# Mutating a minibinder against a bacterial GAF domain-containing protein

The target was a bacterial GAF domain-containing protein.

Target sequence: MELLIKQLEELISPNEWFVTNLSNASALMMDVIDDISWVGFYVMRAGELVLGPFQGKVACTHIKVGKGACGVCVQGDQTILIEDVSTFPGYIACDAEAKSEIVVPLHDEEGKVIAVLDVDSNSLARFGDQEQELFEALGKVLEKSLWSEKVDA

Starting minibinder: GEEEEKARLVEKFKEAIVELDKLIKELEEKAKKSKKFAELYDLHYGAFYWAKVNARRAIERAGSWTAERLRRELAVARRFIEKLRKALAR

Computed backbone of the complex, before any changes:
């Protein structure tokens, strides 16, 4: 777990465009983390989540705040850990084969949710306490890439 | 020490669940009388559901979680409660 965090810290360049950083991050996570089918980001734009860099099958392009796992994550500012997507009220099934999911909020420097890290698996209950700690730590590394975007005027 | 702090944090999670139940009930009553609040209820249902799930999990896992993790999770629950209070006050 700590090795992947250090690998991402070394991979992410603070002066690099967030799309570059998060694209490489998605690729590394897909390569290193066993038994996941999708990993990527949705970024807040004009009041809704819009598909960002990812690895995996074609996905939903827009998600409203409060809807689906990603929308609930943004609205509540909390990690959403779903052991079985078939039990989630109002689940948005962008991939019919996904069975479990974890969604982690990413924050700006003021603590506002500006994106989510979303990870799916085709296995039930793929994500537990250890995975939550891992992905929350990865989120803290990765959210910094979105902070440098705000420097452009 | 840490075990005493964890016990205090567990009590605060229990308080958060009670507050969420109160706010949910208040929103449900307003939703019966207002399309605006009915839409607000629909919008927030997922978030308050998961806030309770996460708070219950923190109580159940307190023995294996650190006090620091419990503090972080409690702060998240409290920020959501405050957002809901503000939305209800309008």
């Amino acid at each position: 777990m700590e090795l992947l965090i250090k690998q991402l810290e070394e991979l992410i360049s603070p002066n690099e465009w967030f799309v570059t950083n998060l694209s490489n991050a998605s690729a590394l996570m897909m390569d290193v983390i066993d038994d996941i089918s999708w990993v990527g980001f949705y970024v807040m734009r004009a009041g809704e989540l819009v598909l960002g860099p990812f690895q995996g099958k074609v996905a939903c392009t827009h998600i409203k705040v409060g809807k689906g796992a990603c929308g609930v994550c943004v609205q509540g500012d909390q990690t959403i850990l779903i052991e079985d997507v078939s039990t989630f009220p109002g689940y948005i099934a962008c991939d019919a084969e996904a069975k479990s999911e974890i969604v982690v909020p990413l924050h700006d420097e003021e603590g506002k949710v500006i994106a989510v890290l979303d990870v799916d698996s085709n296995s039930l209950a793929r994500f537990g306490d250890q995975e939550q700690e891992l992905f929350e730590a990865l989120g803290k590394v990765l959210e910094k890439s979105l902070w440098s975007e705000k420097v452009d005027a | 020490g840490e075990e005493e702090e964890k016990a205090r944090l567990v009590e605060k999670f229990k308080e958060a669940i009670v507050e969420l139940d109160k706010l949910i009930k208040e929103l449900e009553e307003k939703a019966k009388k207002s399309k605006k609040f009915a839409e607000l209820y629909d919008l927030h249902y997922g978030a308050f559901y998961w806030a309770k799930v996460n708070a219950r999990r923190a109580i159940e896992r307190a023995g294996s979680w650190t006090a620091e993790r419990l503090r972080r999770e409690l702060a998240v629950a409290r920020r959501f409660i405050e957002k809901l209070r503000k939305a209800l006050a309008r």

Every structure and outcome described here was computed, and none was measured.

## Trial 1: Leu43→Val + His44→Gln + Arg57→Tyr + Arg69→Ser

With these four mutations, predicted binding was weaker than for the starting design, which remained the reference. On the binder's second helix, His44 and the backbone of Leu43 had hydrogen-bonded to target Gln75. Binder Arg57 and Arg69 had formed salt bridges with target Asp129 and Glu133, respectively, and each had also bonded to Gln132. The variant could not be placed reliably. Removing positive charge opposite an acidic surface was a plausible cause, though no single mutation could be blamed.

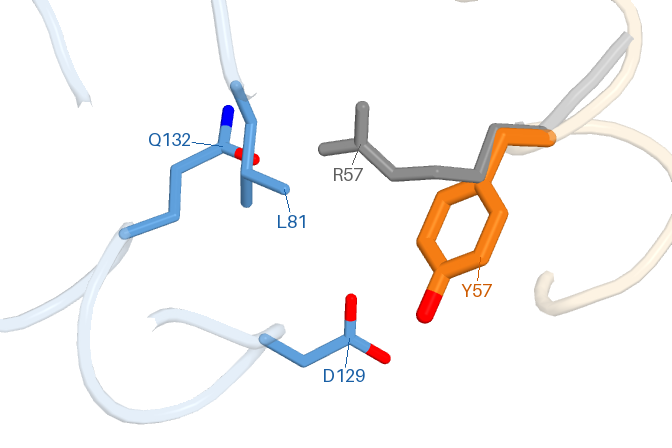
Arg57→Tyr near target Leu81, Asp129 and Gln132, with the variant laid onto the earlier pose, the old side chain gray, the new one orange and target residues blue. Only one of the repeated predictions is pictured each time, with dashes for its possible hydrogen bonds; only those that persist from model to model count as bonds in the text.

## Trial 2: Tyr49→Glu

Glutamate at position 49 made predicted binding much stronger, and the variant became the reference. Old and new side chains alike lay against target Pro89, but the binder shifted. Its Trp50 gained a hydrogen bond to the backbone of target Leu81 while giving up packing against Val72 and Leu81. Binder Arg57 formed a salt bridge with target Glu83, and binder Ala47 lost its contact with target Gln75. The benefit may have come from this repositioning, since the glutamate found no new partner.

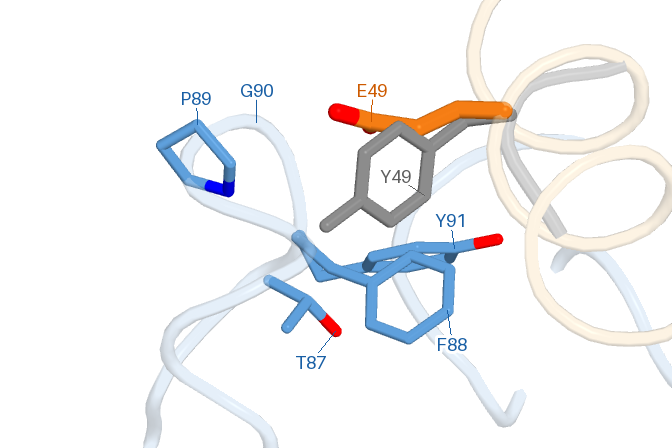
Tyr49→Glu beside target Thr87 through Tyr91, with the old binder laid onto the new pose.

## Trial 3: Val53→Leu

This mutation in helix 2 was predicted to be beneficial and was carried forward. Valine had only grazed target Thr87, whereas leucine, longer by one carbon, settled against Thr87 and Phe88. The extra reach probably improved the nonpolar fit to that loop. Elsewhere, a hydrogen bond to target Gln75 passed from binder His44 to the Leu43 backbone, and binder Arg57 lost its salt bridge to target Glu83.

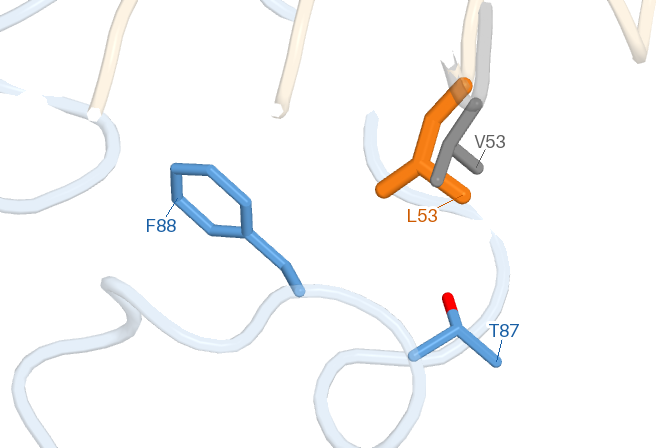
Val53→Leu with target Thr87 and Phe88.

## Trial 4: Trp50→Met

The Met50 variant was expected to be a much weaker binder and was dropped. From helix 2, the tryptophan had rested against target Gln78, Ile80 and Phe88 and hydrogen-bonded to the Leu81 backbone. With methionine, no dependable binding arrangement emerged. This particular reference may have relied on the broad, rigid indole to stay in place.

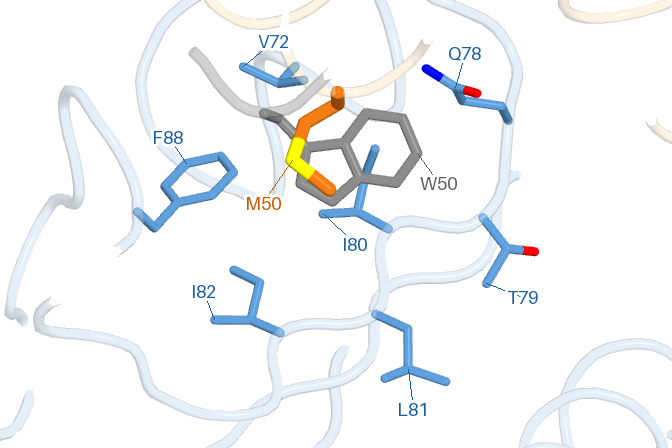
Trp50→Met among target Val72, Gln78 through Ile82, and Phe88.

## Trial 5: His44→Asn

Predicted binding was much weaker with asparagine at position 44, so the reference stood. Both side chains made only marginal contact with target Gln75. Binder Glu49 lost its packing against target Phe88, while binder Arg57 recovered its salt bridge to target Glu83. These modest changes did not explain so large a penalty.

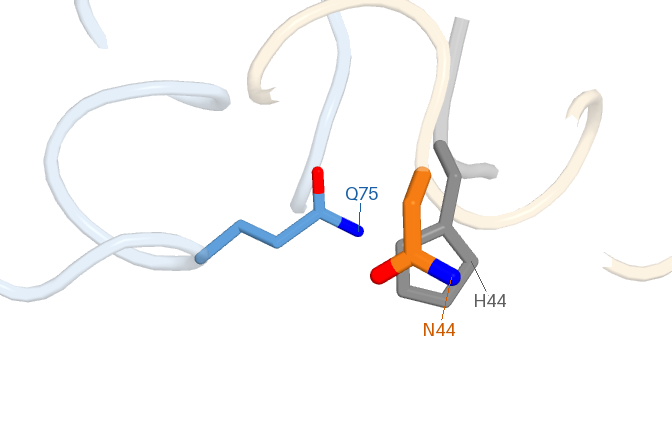
His44→Asn next to target Gln75.

## Trial 6: His44→Asn + Trp65→Arg + Val76→Ala + Glu82→Ala

Together these mutations gave stronger predicted binding, and all four entered the reference. Asn44 now lay against target Gln75 and hydrogen-bonded to it. In the binder's loop, Arg65 formed a salt bridge with target Asp129, which tryptophan had scarcely reached. On helix 3, Ala76 gave up valine's packing against target Gln78, and position 82 had no persistent contact before or after.

Binder Leu43 and Ala47 also gained packing against target Gln75, as did binder Trp50 against target Val72, although hydrogen bonds from the binder's backbone to Lys67 and Gln75 were lost. The new charge pair was an attractive explanation, but it was not tested alone. Asn44, costly by itself, was accommodated in this company.

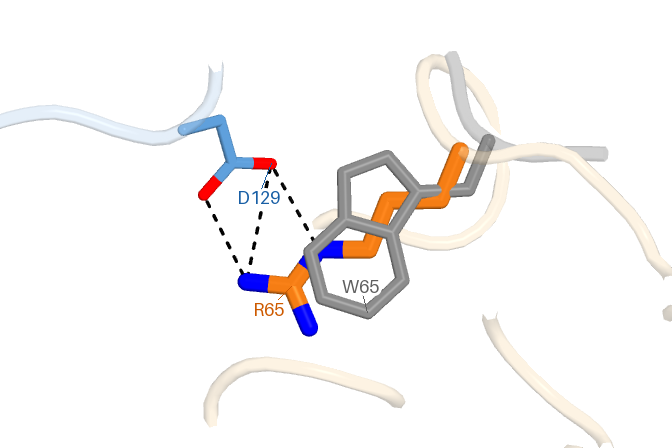
Trp65→Arg near target Asp129, with the old binder laid onto the new pose.

## Trial 7: Trp50→Met + Arg90→Gln

This pair was predicted to be beneficial, and both mutations were kept. Met50 preserved the contacts with target Val72, Ile80 and Phe88 but not those with Leu81 and Ile82, and binder Ala76 came to rest against target Gln78. Position 90, at the binder's C terminus, made no lasting contact in either form.

Flexible, nonpolar methionine is a reasonable match for such a hydrophobic patch. The contrast with trial 4 suggested that the intervening mutations had changed what position 50 needed, although an indirect contribution from Gln90 could not be excluded.

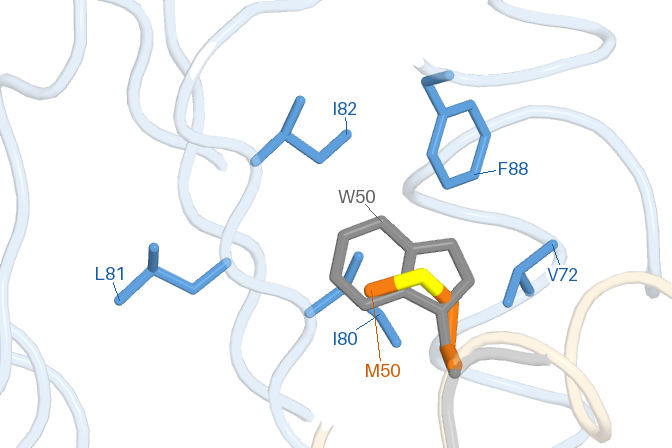
Trp50→Met with target Val72, Ile80, Leu81, Ile82 and Phe88.

## Trial 8: Phe80→Thr

Threonine at this helix 3 position made predicted binding much weaker and was not kept. The phenyl ring had lain on target Gly76, where the absence of a side chain lets a flat ring approach the backbone. The shorter threonine made no sustained contact. Binder Asn54 also lost its hydrogen bond to the backbone of target Thr79, and binder Arg61 its salt bridge to target Asp129, suggesting that the ring helped seat the wider interface.

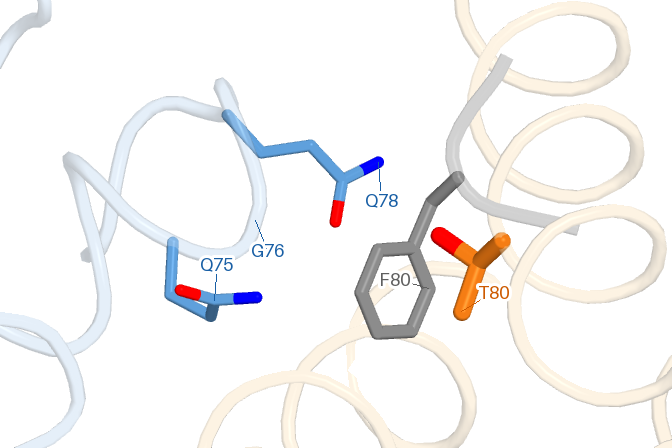
Phe80→Thr opposite target Gln75, Gly76 and Gln78.

## Trial 9: Met50→Phe + Arg61→Glu + Arg65→Trp + Ala76→Val

This variant was expected to be a much weaker binder, leaving the reference unchanged. Arg61 had paired with target Glu83 and Asp129, whereas glutamate put a like charge beside Glu83. Trp65 gave up the loop's salt bridge to Asp129. Phe50 met target Gln78 and Ile80 but not Val72 or Phe88, while Val76 retained the Gln78 contact. Hydrogen bonds from binder Asn54 and Arg57 to the target backbone also disappeared. Poorer charge complementarity probably contributed, but the individual effects could not be separated.

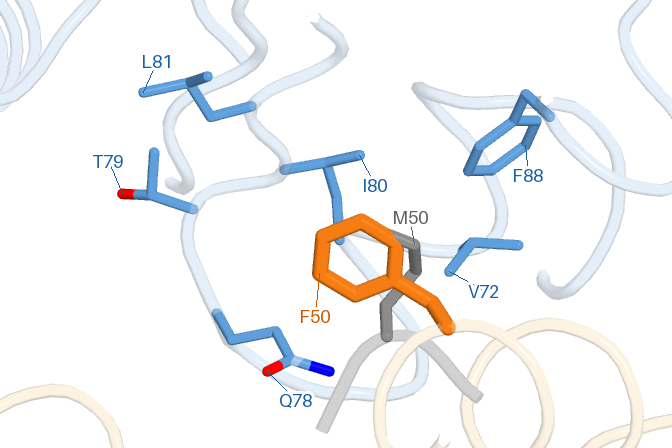
Met50→Phe among target Val72, Gln78 through Leu81, and Phe88.

## Trial 10: Phe80→His

Histidine at position 80 was predicted to be deleterious, and phenylalanine stayed. The imidazole still covered target Gly76 and added hydrogen bonds to its backbone and to Gln78. However, binder Asn54 and Arg69 lost their bonds to the backbones of target Thr79 and Asp129, and binder Ala76 came away from Gln78. Keeping a ring may explain why the penalty was milder than with threonine, but the new polar contacts apparently did not repay the losses.

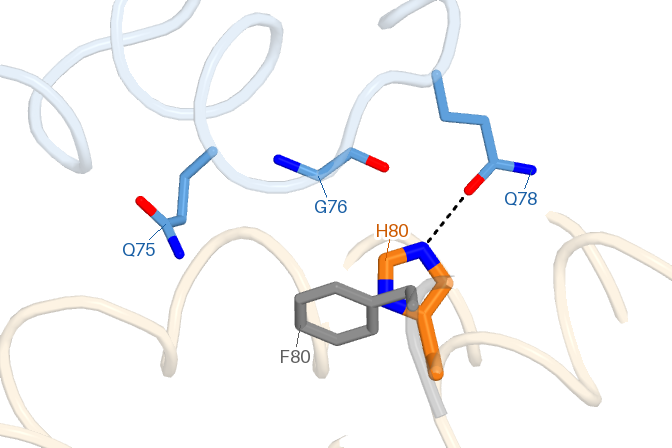
Phe80→His with target Gln75, Gly76 and Gln78.

## Trial 11: Ala47→Phe + Arg57→Met + Arg69→Tyr + Ala77→His

Predicted binding was much weaker for this combination, which was discarded. Ala47 had fitted against target Gln75, and Ala77 had just brushed Gln78. Arg57 had engaged target Glu83 and the Leu81 backbone, while Arg69 had linked target Asp129, Gln132 and Glu133. No trustworthy placement was found for the variant. Crowding at the former alanines and loss of the arginine charges were both plausible causes.

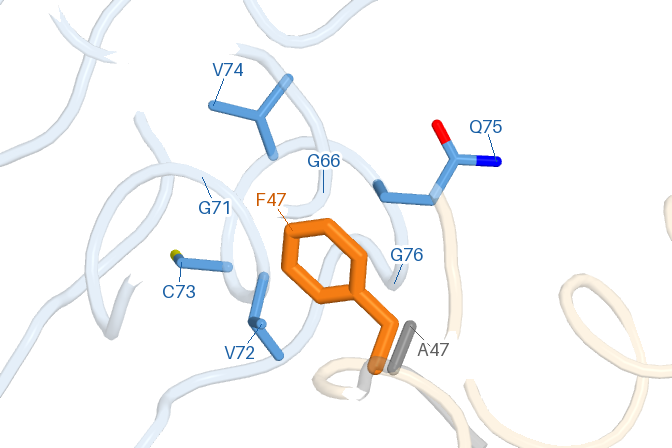
Ala47→Phe near target Gly66 and Gly71 through Gly76, with the variant laid onto the earlier pose.

## Trial 12: Asn44→Tyr + Met50→Phe

These two aromatic substitutions gave weaker predicted binding and were not adopted. Tyr44 preserved the hydrogen bond and packing with target Gln75. Phe50 kept methionine's partners and added target Ile82, and binder Arg72 gained a salt bridge to target Glu133. The contacts therefore offered no clear reason for the decline.

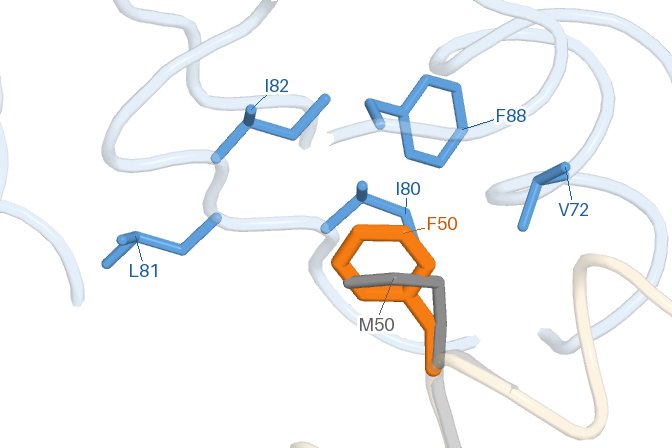
Met50→Phe with target Val72, Ile80, Leu81, Ile82 and Phe88.

## Trial 13: Leu43→Ser + Met50→Phe

This double mutant was expected to be a weaker binder, so the reference held. Leu43 had nestled against target Val65 and Gln75, whereas the small, polar serine only skimmed Gly66 and Gln75. Phe50 again added target Ile82 to its contacts. Lost packing at position 43 could explain the result. Phe50 was also suspect, since every variant carrying it had fallen short, but it was never tested alone.

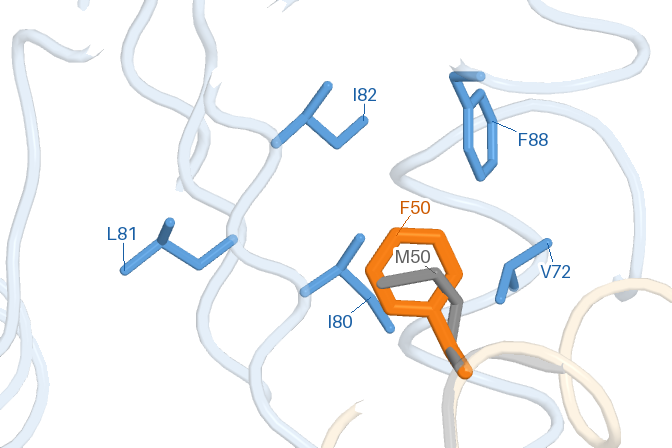
Met50→Phe facing target Val72, Ile80 through Ile82, and Phe88.

## Trial 14: Arg57→Val

Valine at position 57 was predicted to be strongly deleterious, and arginine was retained. Arg57 had reached from helix 2 to pair with target Glu83 and hydrogen-bond to the Leu81 backbone. Valine's short, uncharged side chain could do neither, and the variant had no well-defined position on the target. This single mutation pointed to Arg57 as an anchor.

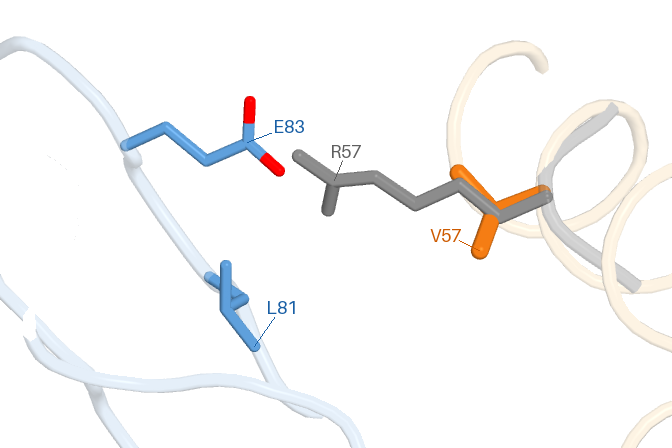
Arg57→Val near target Leu81 and Glu83, with the variant laid onto the earlier pose.

## Trial 15: Asn44→Ser

With serine at position 44, predicted binding was weaker, and the mutation was set aside. Asparagine had both packed against and hydrogen-bonded to target Gln75, which serine hardly reached. In this reference, the shorter side chain seemed unable to span the gap.

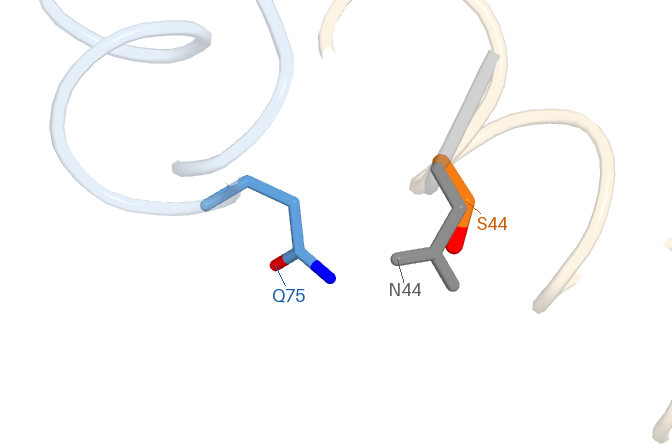
Asn44→Ser beside target Gln75.

## Trial 16: Arg69→Trp

The Trp69 variant was expected to be a much weaker binder and did not replace the reference. From helix 3, arginine had lain along target Asp129 and Glu133, forming salt bridges with them and hydrogen bonds with Gln132 and the Asp129 backbone. Tryptophan managed only a glancing contact with Gln132, and binder Glu73 ended up near the like-charged target Glu136. Aromatic bulk apparently could not replace a charged, hydrogen-bonding group on this acidic helix.

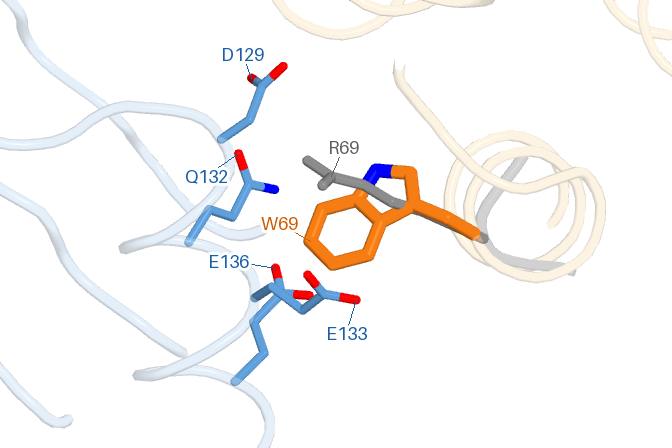
Arg69→Trp with target Asp129, Gln132, Glu133 and Glu136.

## Trial 17: Leu43→Lys + Arg65→Lys

The two lysines were predicted to be deleterious together and were not carried forward. Lys43 preserved the packing against target Val65 and Gln75, but Lys65 lost the salt bridge to Asp129 despite keeping its charge. Binder Arg69 also released its bonds to target Asp129, gaining packing against Gln132 and a salt bridge with Glu136. A looser hold on Asp129 was a likely cause, though Lys43 may have contributed.

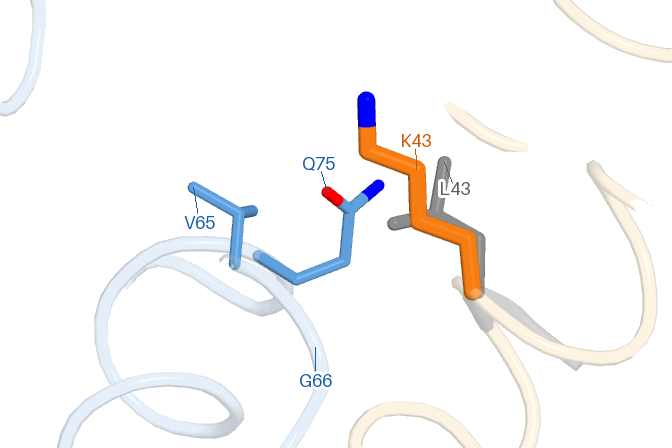
Leu43→Lys near target Val65, Gly66 and Gln75.

## The final design

The best design was the reference established in trial 7, with much stronger predicted binding than the start and a confidently modelled interface. It carried His44→Asn + Tyr49→Glu + Trp50→Met + Val53→Leu + Trp65→Arg + Val76→Ala + Glu82→Ala + Arg90→Gln.

Final sequence: GEEEEKARLVEKFKEAIVELDKLIKELEEKAKKSKKFAELYDLNYGAFEMAKLNARRAIERAGSRTAERLRRELAAARRFIAKLRKALAQ

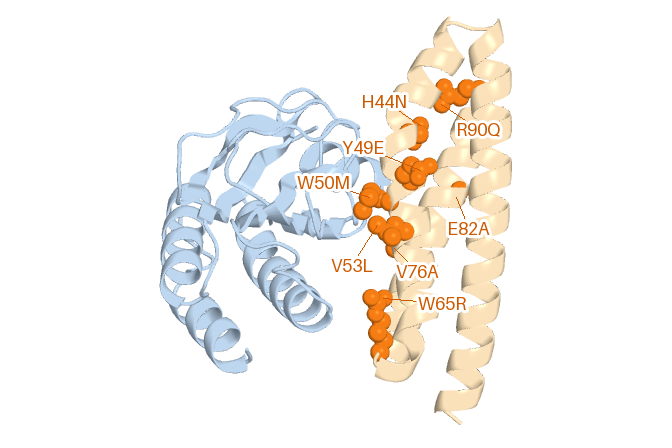
The whole final complex, with the target pale blue, the binder pale orange and side chains that differ from the start shown as orange spheres.

## What this target wanted from a binder

The predictions favored arginines at binder positions 57, 61, 65 and 69, facing the acidic surface formed by target Glu83, Asp129 and Glu133. The evidence was cleanest for Arg57 and Arg69, which were each replaced alone. Variants with a neutral or acidic residue substituted into this set fared worse, as did the one containing Lys65.

Nonpolar contacts appeared to depend on fit more than size. The favored arrangement put binder Met50 against target Val72, Ile80 and Phe88, binder Phe80 over target Gly76, and binder Leu43 and Ala47 around target Gln75. Leu53 and Glu49 each helped when introduced alone, the latter probably by repositioning the binder. Binder Asn44 supplied a hydrogen bond to target Gln75, binder Asn54 bonded to target Gln78 and the Thr79 backbone, and binder Asp42 paired with target Lys67.

The predictions disfavored serine at binder position 44, threonine or histidine at 80, and every combination containing Phe50. They also depended on context: Asn44 and Met50 were each strongly disfavored alone in an earlier reference, yet both belonged to the best design.